# Minibinder mutations against a Caulobacterales Secretin/TonB short N-terminal domain-containing protein

Target sequence: MLISGLAAVAVLAPQARAQSGAAYDYPVLPLSEALARFGKQSGFHLNYDEALAEGRAAGPVRARSPHEALSQLLAGTGLVARFTRRDAFTIVPRATEARPDMRLDDLVVTAPVIGEAKGVDYAWYGSLLLEECFRKLREQRALKGRRYELQLYVWLDRDGAVTRLETLGPLDQVETRLLVEESLAGLRVASLPPQAMPQPIRLRISAM

Starting binder: MEIEATEPQLGGNFIVVLLITERDPETGKLVYTVKIIIEDEDTGDVYYGPGPYVAKTYEEAEKIFDEIIEKLKKKLEEEQ

All structures and mutation effects here come from computation, not experiment.

## Lys35Pro and Pro52Gly

The binder's Lys35, in its third strand, hydrogen-bonds to target Ser127, while its loop residue Pro52 grazes target Val113, Ile114 and Gly115. Relative to the starting design, the pair seems to strongly disfavor complex formation. No reliable bound structure emerges. Proline may disrupt the strand and glycine may loosen the loop, but their effects cannot be separated.

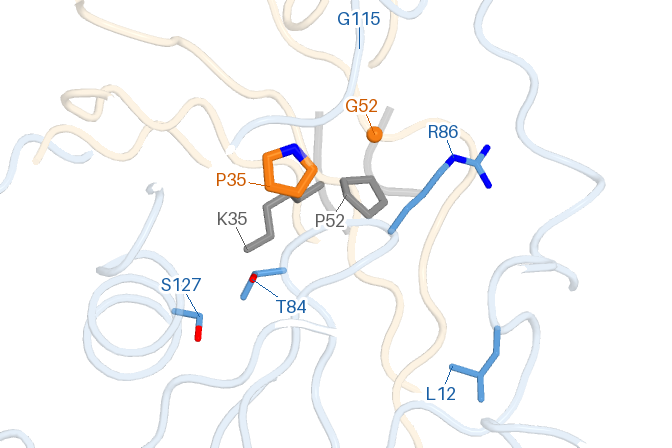
Lys35Pro and Pro52Gly with target Ser127 and Gly115, showing old side chains in gray, new ones in orange and target residues in blue. The close-ups each come from a single predicted structure, whose polar contacts are dashed; a bond that most other predictions lack is treated as absent in the text.

## Pro25Lys and Asp40Pro

Neither Pro25, in a binder loop, nor Asp40, in the third strand, touches the target consistently. Carrying both mutations, the binder is predicted to interact more strongly than the starting design, and both are kept. Lys25 packs against and hydrogen-bonds to target Tyr122, and binder Glu22 and Asp24 gain contacts nearby. Pro40 stays off the interface, so the lysine is the likelier contributor, though it is not tested alone.

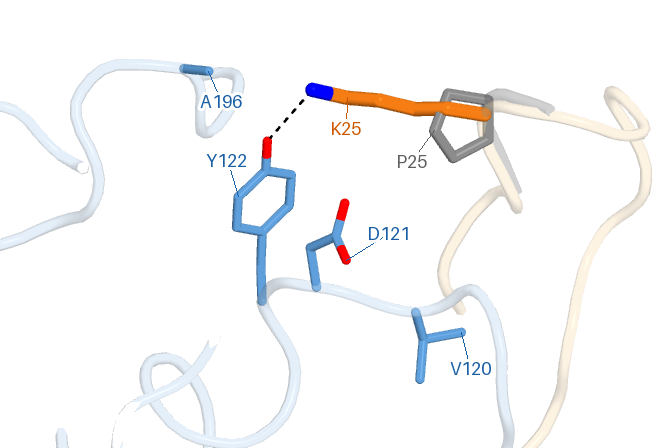
Pro25Lys with target Val120, Asp121 and Tyr122.

## Gly44Asp

Binder loop residue Gly44 only brushes target Arg135. The mutant's predicted binding outperforms the best design so far, and Asp44 is carried forward. It rests against target Thr84, although binder Glu39 loses its salt bridge to target Arg135. The added side chain may help by providing contact and restraining the loop.

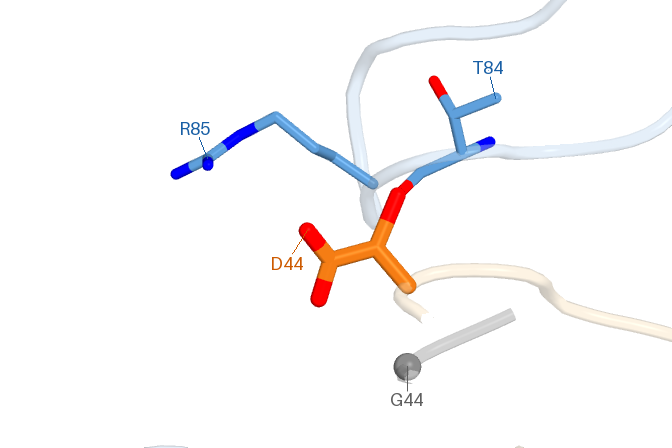
Gly44Asp with target Thr84 and Arg85.

## Glu7Ala and Lys35Pro

Binder loop residue Glu7 lies against target Phe134 and forms a salt bridge with target Arg138, while binder Lys35 now only skims target Ser127. Relative to the best design so far, the pair seems to strongly disfavor complex formation. Ala7 retains only the Phe134 contact, and Pro35 has no steady partner. The lost charge pair and a proline within a strand may both contribute.

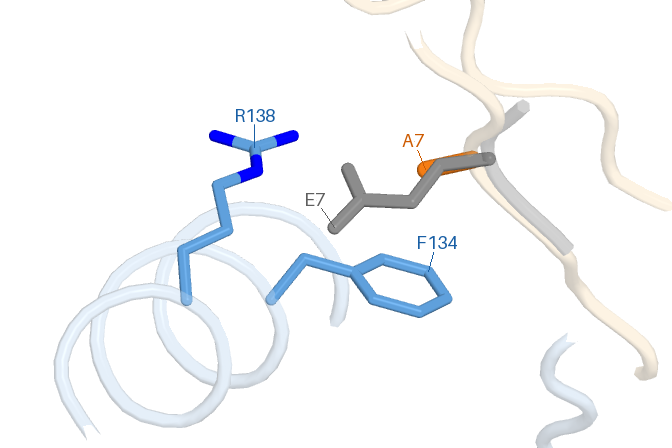
Glu7Ala with target Phe134 and Arg138.

## Ala55Leu

Ala55, in the binder's fourth strand, has no lasting target contact. With leucine here, the modelled interaction is weaker than that of the best design so far. Leu55 merely grazes target Pro112, Val113 and Ile114, and binder Pro52 loses its backbone hydrogen bond to target Gly115. The extra bulk may nudge this target loop aside.

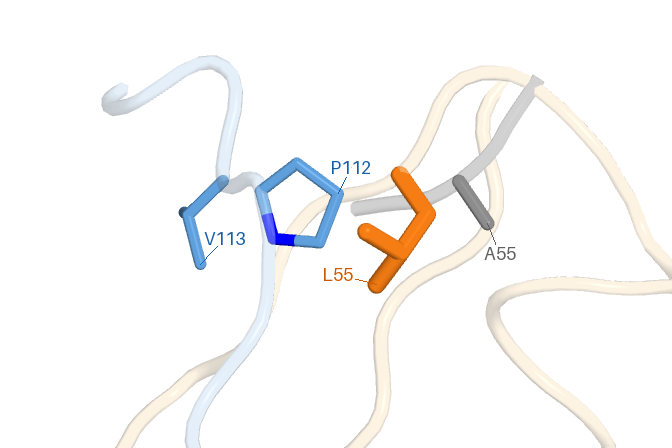
Ala55Leu with target Pro112 and Val113.

## Ala5Leu

The binder's Ala5, in its first strand, sits against target Leu130 and Phe134 and makes backbone hydrogen bonds with target Arg204 and Ser206. The mutant's predicted binding falls far below the best design so far. The model cannot place it with confidence. Leucine probably does not fit between the paired strands and the target helix.

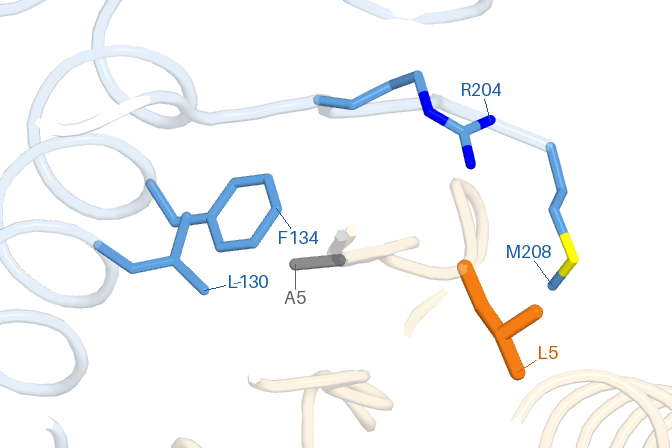
Ala5Leu, overlaid on the earlier design's pose, with target Leu130, Phe134 and Arg204.

## Glu67Phe

Glu67, in the binder's helix, leans on target Val109. Relative to the best design so far, phenylalanine seems to strongly disfavor complex formation. The bound arrangement becomes uncertain. Although valine is a hydrophobic partner, a rigid ring may crowd this target loop where a flexible, polar side chain fits.

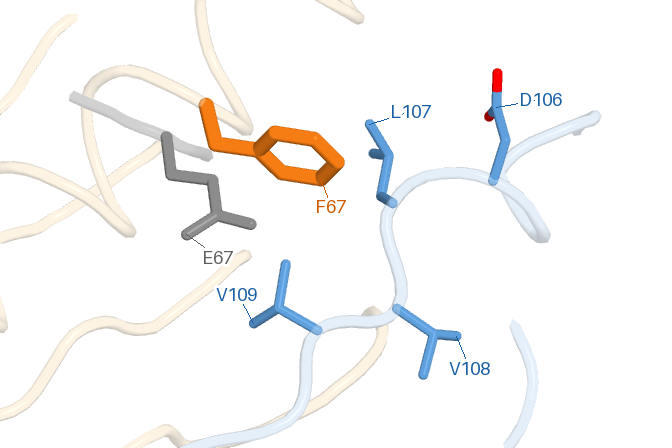
Glu67Phe with target Leu107, Val108 and Val109.

## Val31Gln

Val31, in the binder's third strand, contacts target Val120. Carrying glutamine, the binder is expected to interact much more weakly than the best design so far. Gln31 touches target Ala117 instead, and binder Glu22 and Asp24 lose contacts with target Asp121 and Gly119, respectively. The hydrophobic valine pair may help position this stretch of the target.

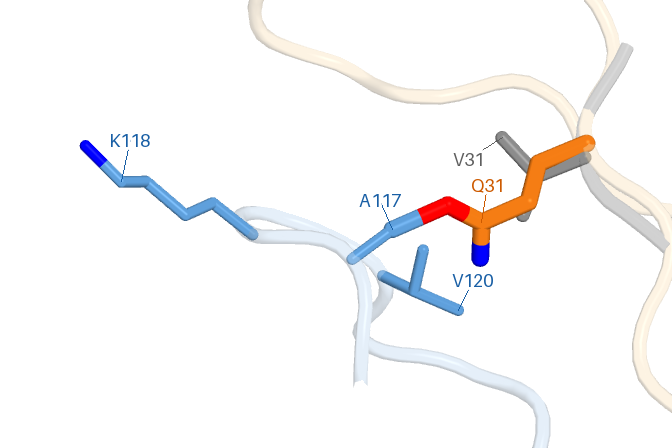
Val31Gln with target Ala117 and Val120.

## Glu4Trp and Val46Tyr

Glu4, in the binder's first strand, forms a salt bridge with target Arg204. Binder loop residue Val46 meets target Phe83 through packing and a backbone hydrogen bond. In prediction, this mutant greatly underperforms the best design so far. It has no dependable bound structure. The missing charge or either bulky ring could be responsible.

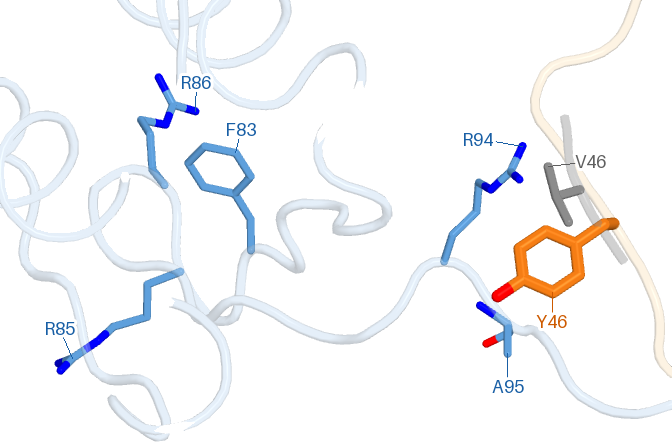
Val46Tyr with target Phe83, Arg85 and Arg86.

## Ile3Tyr

The binder's first-strand Ile3 nestles against target Gly126 and Leu203, with backbone hydrogen bonds to target Arg202 and Arg204. Relative to the best design so far, tyrosine seems to strongly disfavor complex formation. No convincing complex is modelled. As at position 5, a larger side chain probably obstructs strand pairing.

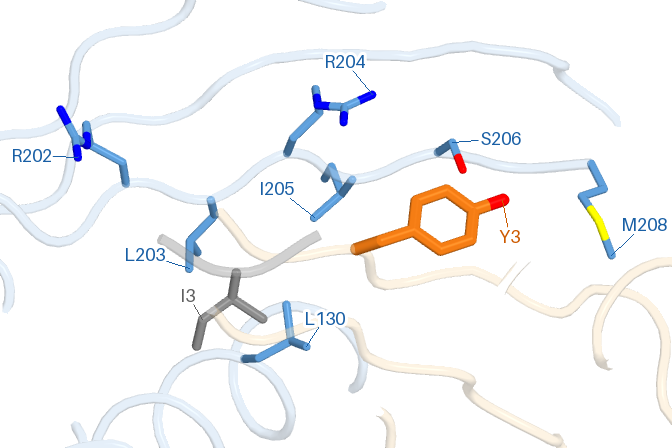
Ile3Tyr, overlaid on the earlier design's pose, with target Leu130, Leu203 and Arg204.

## Val16Gln and Asp44Glu

Val16, in the binder's second strand, touches target Phe134, and binder Asp44 touches target Thr84. With both mutations, the predicted interaction roughly matches that of the best design so far, and neither is kept. Gln16 reaches target Glu131 as well as Phe134, while Glu44 has no steady contact. Both may be neutral, or a gain may offset a loss.

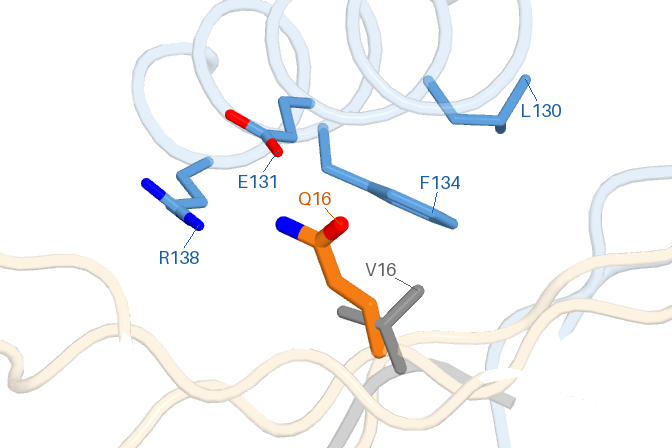
Val16Gln with target Glu131 and Phe134.

## Glu22Asp

Glu22, in the binder's second strand, packs along target Val120 to Tyr122 and hydrogen-bonds to the backbone of target Asp121, Tyr122 and Ala123. The mutant's computed binding underperforms the best design so far. Asp22 keeps only the Val120 contact. Despite its identical charge, aspartate appears too short to reach the backbone amides at the start of the target helix.

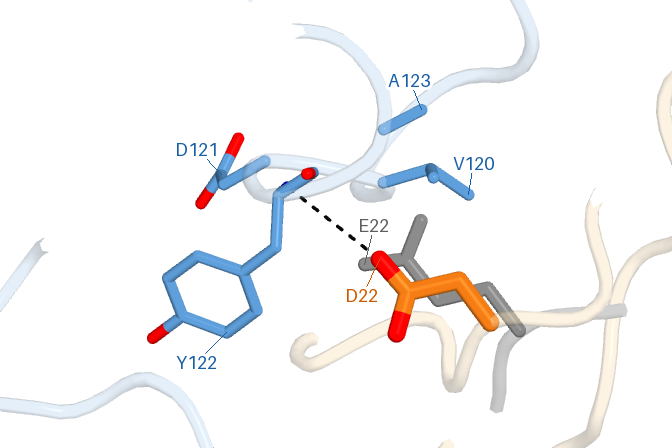
Glu22Asp with target Val120, Asp121, Tyr122 and Ala123.

## Val16Leu

Binder Val16 touches the target helix only at Phe134. Relative to the best design so far, leucine seems to favor complex formation, and it is carried forward. Leu16 contacts target Leu130 and Glu131 as well as Phe134, and binder Ile3 regains contact with Leu130. The longer hydrophobic side chain probably fills the space against the helix more fully.

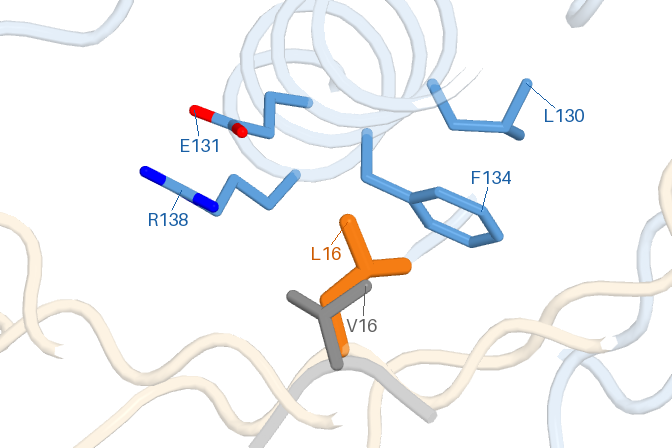
Val16Leu with target Leu130, Glu131 and Phe134.

## Glu7Gly

Binder Glu7 still rests on target Phe134 and pairs with target Arg138. Carrying glycine, the binder has a weaker predicted interaction than the best design so far. Gly7 only brushes target Phe134 and Ser206. The lost salt bridge is a plausible cause shared with the Ala7 mutant, though glycine also gives up packing and adds flexibility.

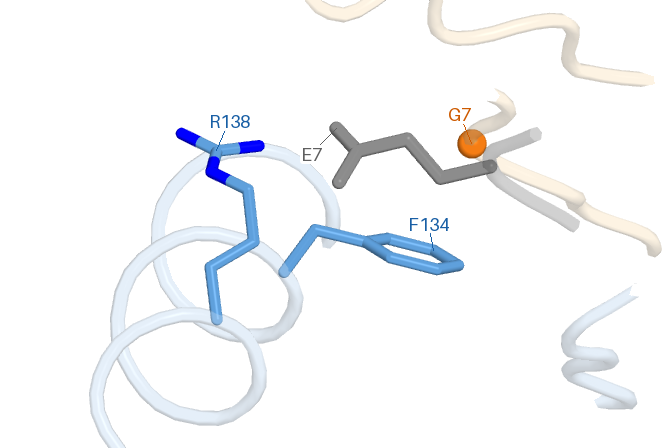
Glu7Gly with target Phe134 and Arg138.

## Glu2Arg and Leu16Phe

Glu2, in the binder's first strand, forms a salt bridge with target Arg202, and binder Leu16 sits against target Leu130, Glu131 and Phe134. The mutant's modelled binding falls far short of the best design so far. Its placement on the target is unresolved. Arg2 may repel Arg202, and Phe16 may overfill its space, but neither is tested alone.

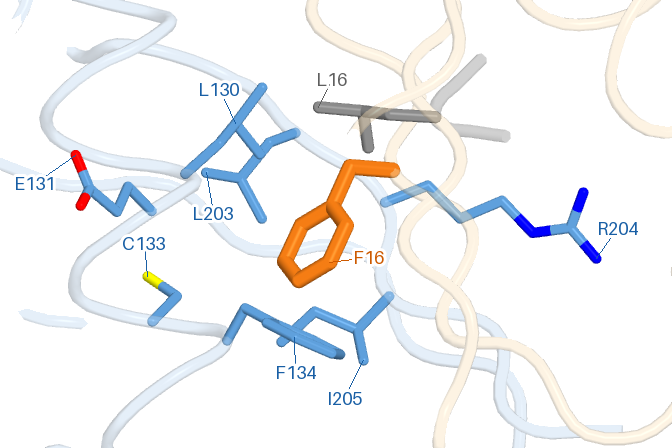
Leu16Phe with target Leu130, Glu131 and Phe134.

## Asp24Glu and Ile38Leu

The binder's second-strand Asp24 touches target Gly119, and its third-strand Ile38 touches target Leu104. Relative to the best design so far, the pair seems to leave complex formation largely unaffected, and it is not kept. Both new residues retain those partners, probably because their chemistry changes little.

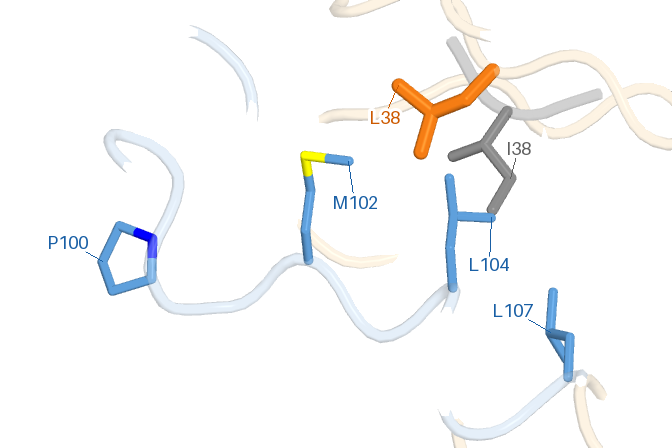
Ile38Leu with target Met102, Leu104 and Leu107.

## Ile20Val and Pro50Ala

The binder's second-strand Ile20 contacts target Ala123, and its loop residue Pro50 contacts target Leu107 and Val108. With both mutations, the predicted interaction is far weaker than that of the best design so far. No trustworthy binding arrangement is found. Both remove hydrophobic surface, and alanine may also loosen the loop, so the loss cannot be assigned to one.

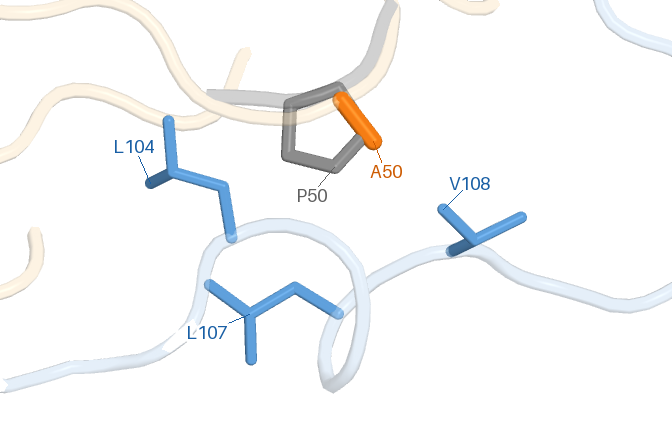
Pro50Ala, overlaid on the earlier design's pose, with target Leu104, Leu107 and Val108.

## Glu22Arg and Glu67Pro

Binder Glu22 hydrogen-bonds to the target backbone from Asp121 to Ala123. Binder Glu67 packs against target Val109 and now also hydrogen-bonds to target Thr110. The mutant's predicted binding greatly underperforms the best design so far. The model settles on no clear complex. Arginine cannot replace glutamate as a hydrogen-bond acceptor, and proline may distort the binder's helix, so either could account for the loss.

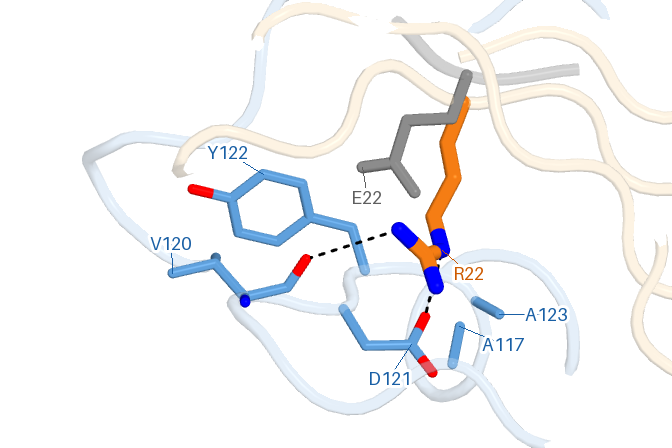
Glu22Arg with target Asp121, Tyr122 and Ala123.

## The final design

The best design overall carries Val16Leu, Pro25Lys, Asp40Pro and Gly44Asp. It is predicted to bind far better than the starting design, with a confidently modelled interface. Asp44 no longer contacts the target consistently, so the reason for its benefit remains uncertain.

Final binder: MEIEATEPQLGGNFILVLLITERDKETGKLVYTVKIIIEPEDTDDVYYGPGPYVAKTYEEAEKIFDEIIEKLKKKLEEEQ

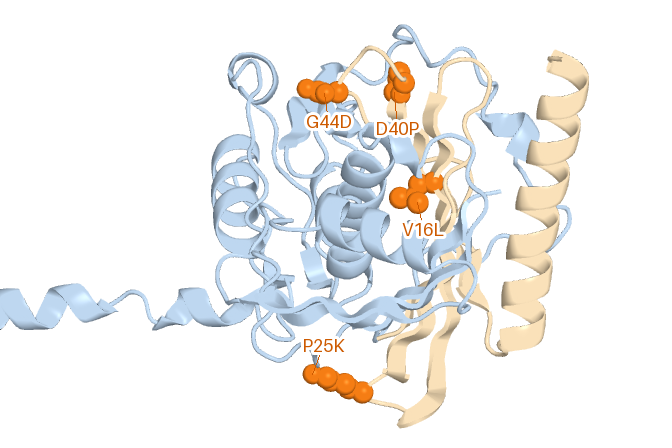
The whole final complex, with the target in pale blue, the binder in pale orange and side chains that differ from the start as orange spheres.

## What this target wants from a binder

The predictions favor a binder strand that pairs with target Arg202 to Ser206, with isoleucine at binder position 3 and a small alanine at 5. Glutamates at binder positions 2, 4 and 7 complement target Arg202, Arg204 and Arg138, though only position 7 is tested alone.

Along the target helix, they favor a medium-sized hydrophobic residue, leucine, at binder position 16 and the reach of glutamate at 22. Binder Lys25 adds contact with target Tyr122, and valine is preferred over glutamine at binder position 31. Target Leu104 to Val109 is met by binder Ile38, Pro50 and Glu67, among others. The binder's loop position 44 does better with aspartate than glycine.

The models argue against the bulkier residues tried at binder positions 3, 5, 55 and 67, and against shortening Glu7 or Glu22. Proline at 35 or 67 and charge reversal at 2 or 22 also look risky, though that evidence comes only from double mutants.